User: The target is the antitoxin YobK from Planctomycetia, with this sequence: MHSHIDAFPDKQCGAGANDDDIASAETALGIQFPESYRSFLRKVGWGEFSYELLYGLGMDTPDPLGLVRNTLSERHEASPPLPLHFLPVMNDGAGNNYCLDTSRLVSGECPVVFWDHEQGNNQTPDVEAESFDLWLIELLEELLQG

The starting antibody Fv, numbered sequentially along each chain, is: VH: EVQLQESGPSLVKPSQTLSLTCSVTGDSITRGSSSWIRKFPGNKLEYMGYILSKGRAYYHPSLKSRISITRDTSKNQYYLQLNSVTTEDTATYYCARGRLQYWGQGTSVTVSS VL: DIVLTQSPATLSVTPGDSVSLSCRASQSVFLYLHWYQQKSHESPRLLIKYVSLRASGIPSRFSGSGSGTDFTLSINSVETEDFGMYFCQQSNRFPSTFGGGTKLEIK

Co-folded model of the target and the binder:
């Protein structure tokens, strides 16, 4: 994951989040973050890779990319409301979100799923990857392939 | 550089099907969402629909009965079909990708007998 | 559908003036509000994404603000190349919708 981030040419990233920022976000959201996402947050905090925008943490996070603010908005203002154990890390630009399903946290990792706001509350979200780091590596590799 | 180009007829008769192609270079349509937008005379923009990276498509409710958005990943192209057109479908049609950062040049389509 | 109402419909200014364009949503769109410029015979050009993030290559004289239902695009010291149409767009709920536009024209 880290080498893929470092090698990506057309990016804008933060300076990283400290452990206090991460712990405060976990408390505010009632969610335990998977280790690969914690590693992302520590390394860069947030990121724009080509046209894709990842939510995050850190003092330099642009307001629209704030992880906590976006998660709470999806839980409380969106229809259908985001399940409490889903952590959105990237929206798709059409009202859908790539989310960490923390209800399936096993050995410090959980799958990335696609929450489709057109499918209603009773959907079976598609699994996009088995962990955040695998998902991000695939995303970055695909963005580099024209 | 990501580039998009619309192609298709500039004139379509009422009741016929409008078929447009978006050719994409510098990016793969197997990632992200691929959209169709049109601009009516009088500068009104309408988001017609989109196709997700895995092939599921969503359409504006007013068009849902007569629109289809499809793709051919081997050609890196995606398509708009609009059935049963009327003069009210006269517009400039755009394809767009990258959270609407990248737009084609637009293609003017007139629906007239 | 979420209706976006832009005002004023037309804004006549002299180069060097600073201006603000309004976009008002019929219901909250949170921060999922974007701004586009479209000049005659050109495609829309993304200026500002998610209220306040400038798109790549956009001059710093363009800035955005707001949240929820009320949004503003500001242009500090309008340049001659800035004249044209400006549209807001929301991506909070499908279908995504555009405002009716503001025409920025030379006085």
């Amino acid at each position: 994951m880290h080498s893929h981030i470092d090698a990506f040419p057309d990016k804008q990233c933060g300076a990283g989040a400290n452990d206090d920022d991460i712990a405060s976000a976990e408390t505010a959201l009632g969610i335990q973050f998977p280790e690969s996402y914690r590693s992302f947050l520590r390394k860069v905090g947030w990121g724009e890779f080509s046209y894709e925008l990842l939510y995050g943490l850190g003092m330099d996070t642009p307001d629209p990319l704030g992880l906590v603010r976006n998660t709470l908005s999806e839980r409380h203002e969106a229809s259908p409301p985001l399940p409490l154990h889903f952590l959105p890390v990237m929206n798709d630009g059409a009202g859908n979100n790539y989310c960490l399903d923390t209800s399936r946290l096993v050995s410090g990792e959980c799958p990335v799923v696609f929450w489709d706001h057109e499918q209603g509350n009773n959907q079976t979200p598609d699994v996009e990857a088995e962990s955040f780091d695998l998902w991000l590596i695939e995303l970055l590799e695909e963005l580099l392939q024209g | 550089e990501v580039q998009l180009q619309e192609s298709g007829p500039s004139l379509v008769k009422p009741s016929q099907t409008l078929s447009l192609t978006c050719s994409v270079t510098g990016d793969s349509i197997t990632r992200g969402s691929s959209s169709w937008i049109r601009k009516f005379p009088g500068n009104k923009l309408e988001y017609m629909g989109y196709i997700l990276s895995k092939g599921r498509a969503y359409y504006h409710p007013s068009l849902k009965s007569r629109i289809s958005i499809t793709r051919d990943t081997s050609k890196n192209q995606y398509y708009l079909q609009l059935n049963s057109v009327t003069t009210e479908d006269t517009a400039t049609y755009y394809c767009a990708r990258g959270r609407l950062q990248y737009w084609g040049q637009g293609t003017s389509v007139t629906v007239s007998s | 559908d979420i209706v976006l109402t832009q005002s004023p419909a037309t804004l006549s200014v002299t180069p060097g003036d600073s201006v603000s364009l309004s976009c008002r949503a019929s219901q909250s769109v949170f921060l999922y509000l974007h701004w586009y410029q479209q000049k005659s015979h050109e495609s829309p050009r993304l200026l500002i994404k998610y209220v306040s993030l400038r798109a790549s290559g956009i001059p710093s004289r363009f800035s955005g603000s707001g949240s929820g239902t009320d949004f503003t695009l500001s242009i500090n010291s309008v340049e001659t190349e800035d004249f044209g149409m400006y549209f807001c767009q929301q991506s909070n709920r499908f279908p995504s919708t555009f405002g009716g536009g503001t025409k920025l024209e030379i006085k």

Model: All structures and binding effects here come from prediction, not from laboratory measurement.

User: What does light-chain Leu31→Ile do?

Model: Predicted affinity falls sharply. Leucine lies against target Pro64 and Arg69, whereas isoleucine, branching closer to the backbone, keeps only Pro64. Heavy-chain Arg99 also loses hydrogen bonds to target Tyr51 and Asn91, suggesting that the disturbance spreads.

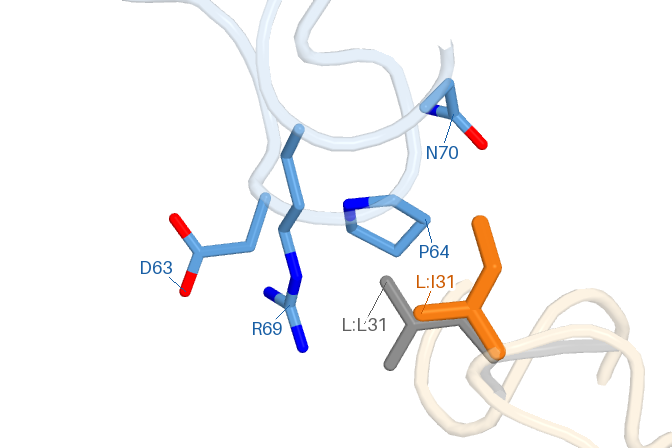
Light-chain Leu31→Ile near target Pro64 and Arg69, with the old side chain gray, the new one orange and target residues blue. Each close-up shows one of several predicted models, with close polar atoms joined by dashes; the text counts only contacts that most of the models share.

User: What about heavy-chain Ser28→Arg/Leu52→Met?

Model: Predicted affinity is essentially unchanged, so the starting design stays. Arginine only grazes target Gly146, as serine did, and methionine takes over leucine's hydrophobic contact with target Phe114.

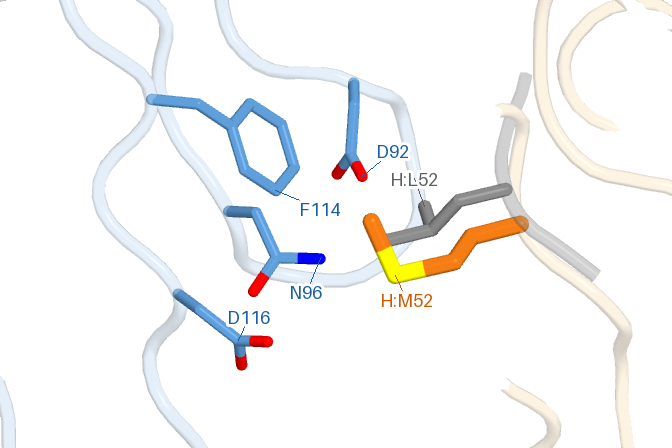
Heavy-chain Leu52→Met near target Phe114 and Asp116.

User: And heavy-chain Gly98→Asn?

Model: It is computed to be strongly unfavorable. Glycine hardly reaches target Tyr51, while asparagine presses against it. Heavy-chain Asp27 and Arg99 both lose hydrogen bonds to that target residue, so the added side chain probably crowds the site.

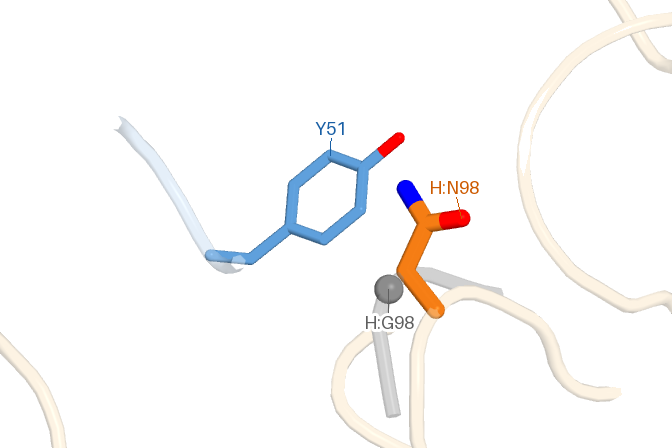
Heavy-chain Gly98→Asn beside target Tyr51.

User: How does light-chain Ser52→Pro fare?

Model: The prediction is about level. Proline rests on target Pro64, which serine only brushes, but the closer contact brings no clear benefit and the mutation is not kept.

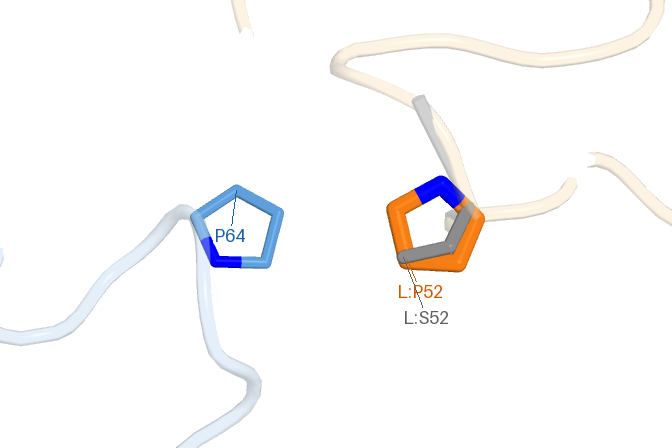
Light-chain Ser52→Pro beside target Pro64.

User: What happens with heavy-chain Tyr58→Ser/light-chain Leu53→Thr?

Model: Predicted affinity falls steeply. Serine still touches target Glu118 but loses tyrosine's hydrogen bond and packing with target Asp116. Threonine gives up leucine's hold on the target's nonpolar Pro62, Pro64 and Leu65. Either loss could be responsible.

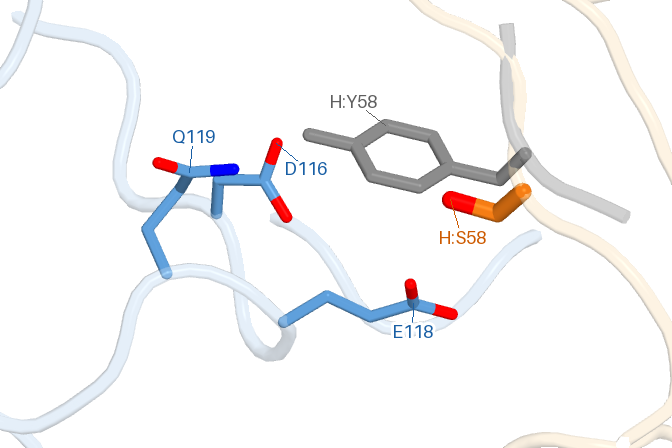
Heavy-chain Tyr58→Ser near target Asp116 and Glu118.

User: And heavy-chain Tyr50→Gly/light-chain Leu53→Ile?

Model: This pair is computed to be very unfavorable. Glycine removes the ring lying on target Ala94, and heavy-chain Tyr58 contacts that alanine instead of target Asp116 and Glu118. Isoleucine, like threonine, fails to keep leucine's contacts. Branching near the backbone may suit light-chain position 53 poorly, though neither variant isolates it.

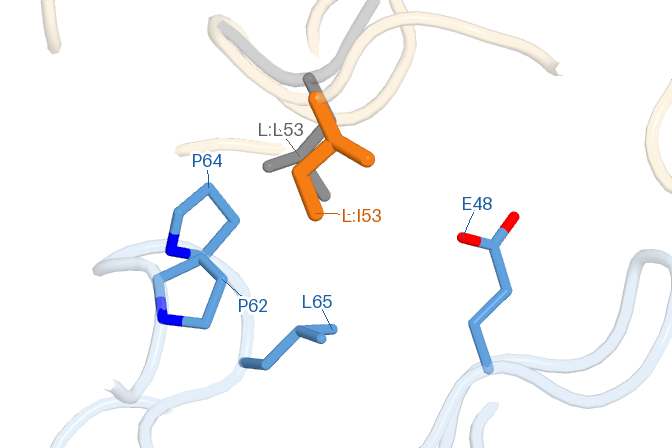
Light-chain Leu53→Ile near target Pro62, Pro64 and Leu65.

User: What does light-chain Arg93→Ile do?

Model: Predicted affinity falls. Arginine only skims target Ser79, and isoleucine has no lasting contact, so the contacts explain little. Losing a positive charge near an acidic target may matter.

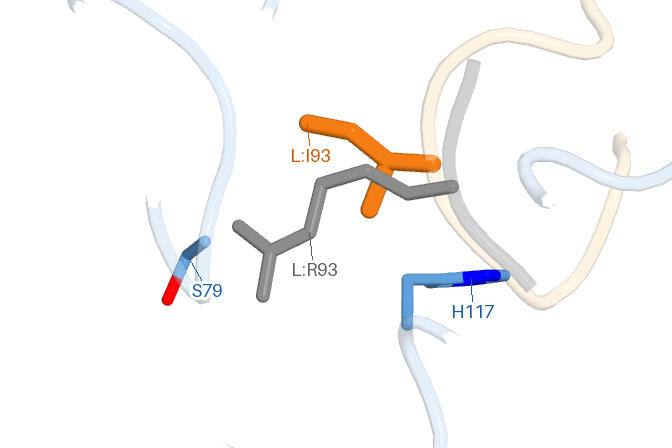
Light-chain Arg93→Ile near target Ser79 and His117.

User: How about light-chain Ser28→Leu?

Model: There is a large fall in predicted affinity. Serine lightly touches target Glu77, while leucine makes no stable contact. Light-chain Phe30 gains target Glu77 and loses target Arg69, so the loop may shift, although that hardly explains so large an effect.

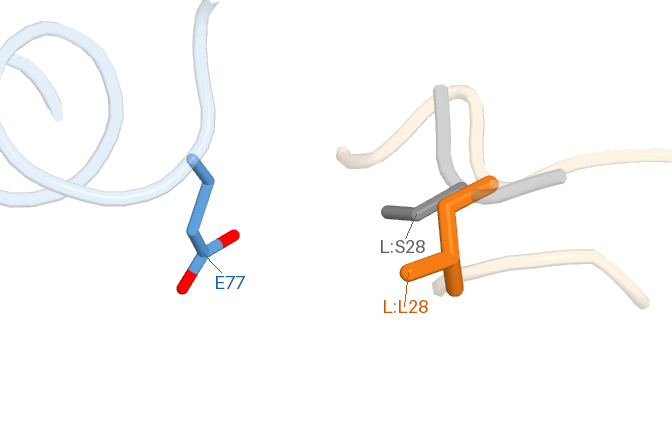
Light-chain Ser28→Leu near target Glu77.

User: What follows from heavy-chain Ser28→Ala/Gly98→Val?

Model: The variant is computed to be strongly unfavorable. Alanine loses only a faint contact with target Gly146. Valine, like asparagine before it, sits against target Tyr51, and hydrogen bonds from heavy-chain Asp27 to target Tyr51 and heavy-chain Arg99 to target Asn91 disappear. Crowding again seems likely, though the mutations come together.

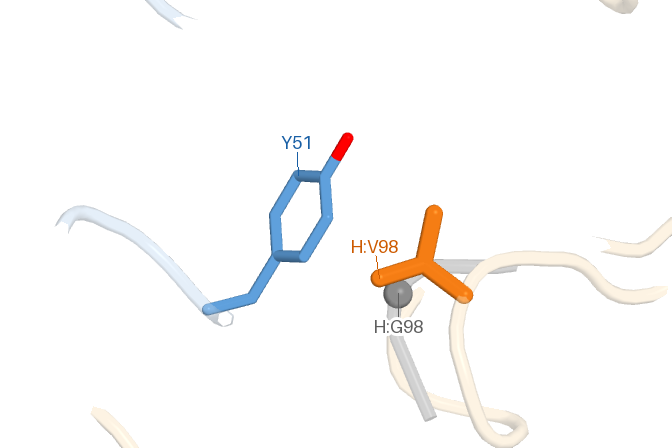
Heavy-chain Gly98→Val beside target Tyr51.

User: And light-chain Phe94→Asp?

Model: Predicted affinity holds about steady, and the mutation is not kept. Aspartate preserves phenylalanine's contact with target Glu118 and adds a hydrogen bond to target His117. Repulsion from the glutamate may cancel that gain.

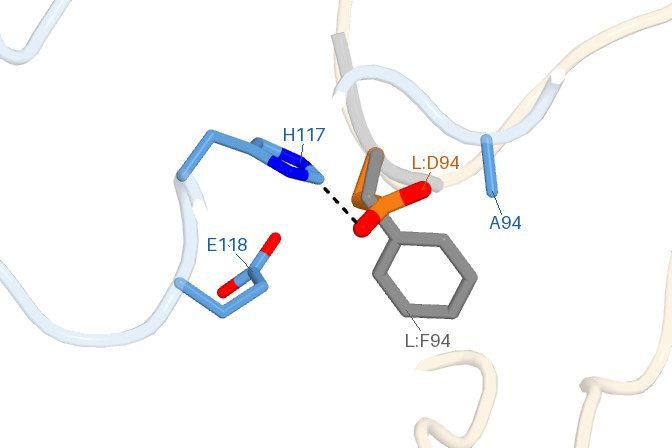
Light-chain Phe94→Asp near target His117 and Glu118.

User: What about light-chain Ser91→Arg?

Model: It is computed to be unfavorable. Serine just brushes the target's Gly93, Ala94 and Gly95, whereas arginine packs against Gly93 and hydrogen-bonds to its backbone. Heavy-chain Arg99 stops packing against target Asn91, perhaps because the arginines compete for space.

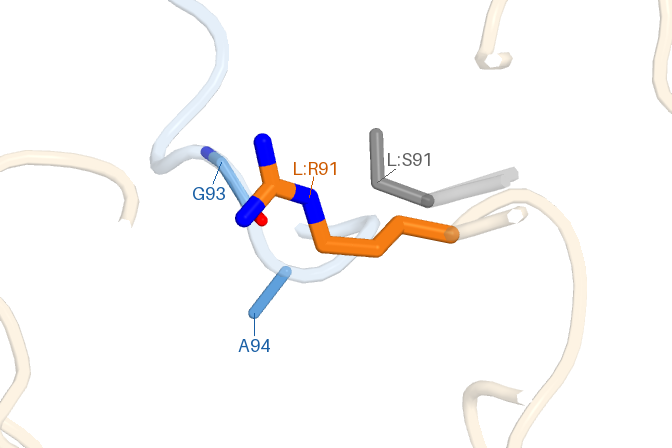
Light-chain Ser91→Arg near target Gly93 and Ala94.

User: How does light-chain Phe94→Lys compare?

Model: Predicted affinity falls. Lysine keeps the contact with target Glu118, adding a salt bridge to target Asp116 and a hydrogen bond to target Asn96. However, heavy-chain Arg99 again loses its packing on target Asn91. Since aspartate was tolerated here, simple charge matching seems a poor guide.

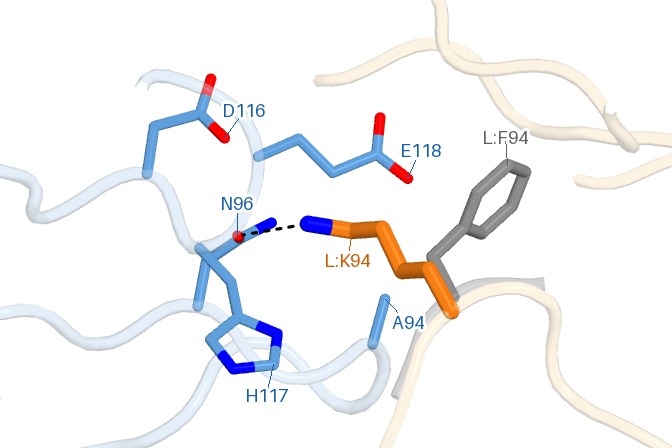
Light-chain Phe94→Lys near target Asn96, Asp116 and Glu118.

User: What happens with heavy-chain Gly98→Asn/Arg99→Asn?

Model: Predicted affinity falls a long way. Heavy-chain Asn98 hydrogen-bonds to target Tyr51, but heavy-chain Asp27 and Tyr102 lose that residue. Heavy-chain Asn99 touches only target Gly93, giving up arginine's salt bridge to target Glu52 and hydrogen bonds to target Tyr51 and Asn91. Gly98→Asn was already costly alone, so the other mutation's share is unclear.

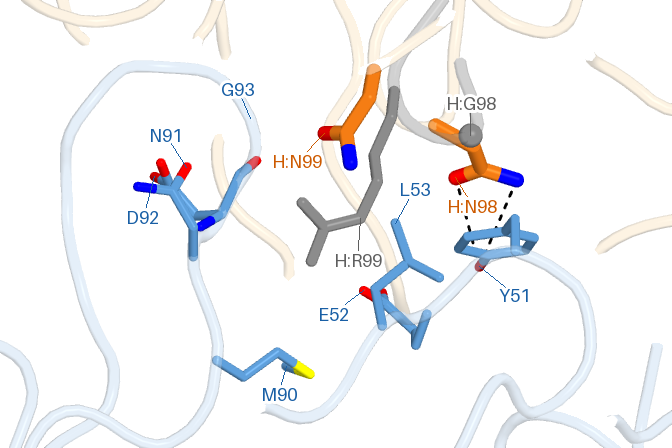
Heavy-chain Gly98→Asn/Arg99→Asn near target Tyr51, Glu52, Asn91 and Gly93.

User: And light-chain Ser52→Ile?

Model: Predicted affinity rises, making this the best design so far. Isoleucine packs against target Pro64, which serine scarcely reached, while light-chain Leu53 gives up that contact. Proline touched the same residue without benefit, so isoleucine's larger hydrophobic side chain may fit better.

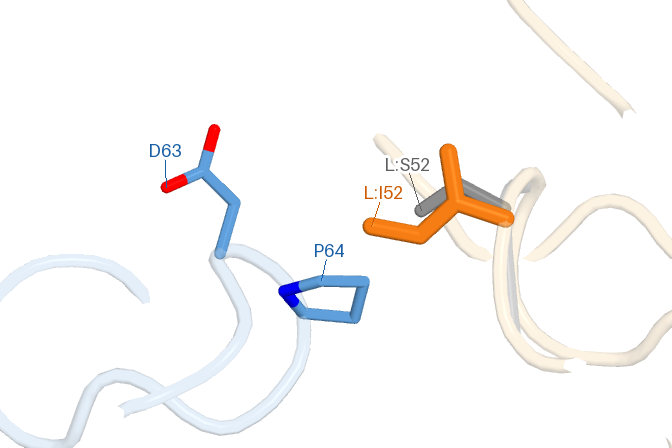
Light-chain Ser52→Ile near target Asp63 and Pro64.

User: With that carried forward, what does heavy-chain Tyr58→Phe do?

Model: It is computed to be unfavorable, so tyrosine stays. The ring still lies against target Asp116 and Glu118, but without the hydroxyl it cannot hydrogen-bond to Asp116. That bond probably matters, and the serine variant lacked it too.

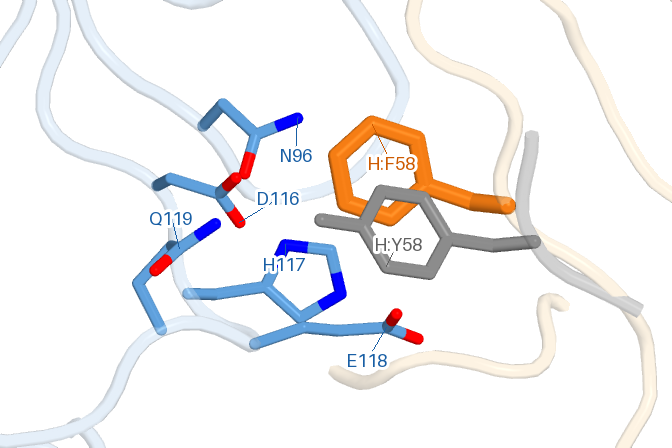
Heavy-chain Tyr58→Phe near target Asp116 and Glu118.

User: How about heavy-chain Arg99→His/light-chain Tyr32→Lys?

Model: Together they are computed to be favorable, and both join the best design so far. Histidine gives up arginine's bonds to target Tyr51 and Asn91 and replaces the salt bridge to target Glu52 with a hydrogen bond, nestling against target Tyr51, Asp92 and Gly93. Lysine trades tyrosine's hydrogen bond to target Asn70 for a salt bridge to target Glu74. Both plausibly suit this acidic surface, but neither can be credited alone.

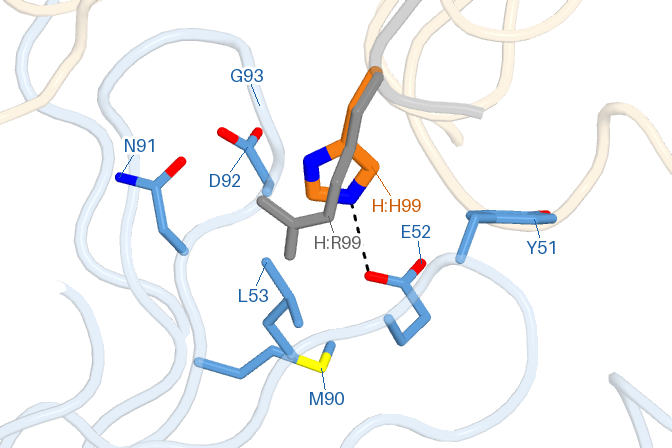
Heavy-chain Arg99→His near target Tyr51, Glu52, Asp92 and Gly93.

User: What does light-chain Ser96→Pro do?

Model: Predicted affinity rises, and proline is kept. Serine had no stable contact, whereas proline's nonpolar ring meets target Ala94 and may steady the binder's loop. Heavy-chain Tyr50 gains a hydrogen bond to target Asp92, although heavy-chain Arg31 loses target Tyr51 and Glu52.

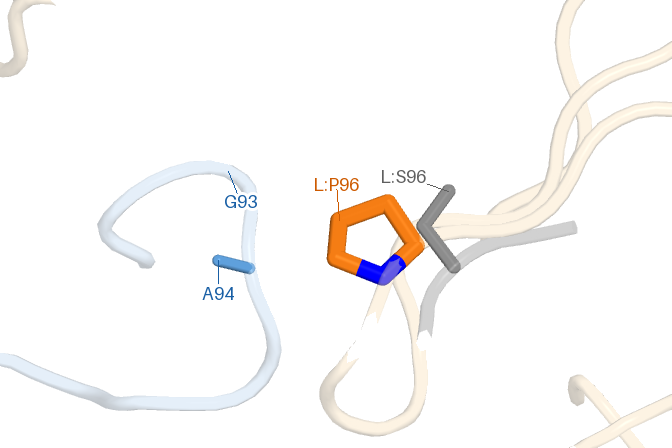
Light-chain Ser96→Pro near target Gly93 and Ala94.

User: Which design is best overall?

Model: The one combining heavy-chain Arg99→His with light-chain Tyr32→Lys/Ser52→Ile/Ser96→Pro. Its predicted affinity is far above the starting design's, and its interface is modelled with confidence.

Its sequence is: VH: EVQLQESGPSLVKPSQTLSLTCSVTGDSITRGSSSWIRKFPGNKLEYMGYILSKGRAYYHPSLKSRISITRDTSKNQYYLQLNSVTTEDTATYYCARGHLQYWGQGTSVTVSS VL: DIVLTQSPATLSVTPGDSVSLSCRASQSVFLKLHWYQQKSHESPRLLIKYVILRASGIPSRFSGSGSGTDFTLSINSVETEDFGMYFCQQSNRFPPTFGGGTKLEIK

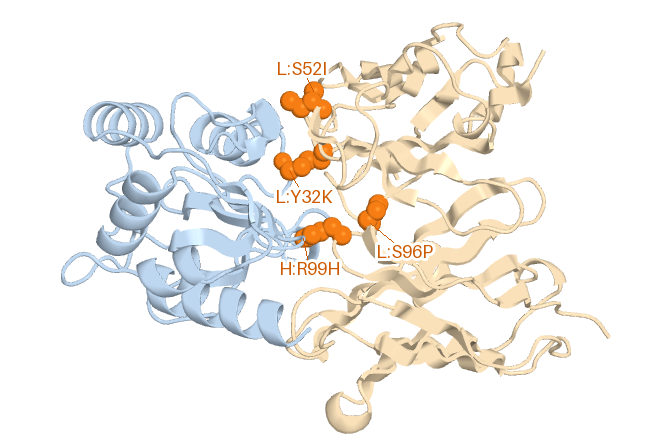
The final complex, with the target pale blue, the binder pale orange and side chains that differ from the start as orange spheres.

User: What does this target want from a binder?

Model: The predictions favor hydrophobic side chains around target Pro62 and Pro64, supplied by light-chain Leu31, Tyr50, Ile52 and Leu53, with light-chain Phe30 against the neighboring helix. Target Ala94 suits light-chain Pro96 and heavy-chain Tyr50, while target Phe114 accepts leucine or methionine at heavy-chain position 52.

Acidic sites favor well-placed hydrogen-bond donors or positive charges: heavy-chain Tyr58 for target Asp116, heavy-chain His99 for target Glu52, heavy-chain Lys54 for target Glu128 and light-chain Lys49 for target Glu48. Light-chain Lys32 also belongs to the favored combination, though in the final model it bonds to target Asn70 rather than Glu74.

The predictions favor keeping glycine at heavy-chain position 98, serine at light-chain positions 28 and 91, and arginine at light-chain position 93. They argue against branching near the backbone at light-chain position 31 and possibly 53, removing the hydroxyl of heavy-chain Tyr58, and adding long positive side chains at light-chain positions 91 or 94, where new bonds come with lost packing elsewhere.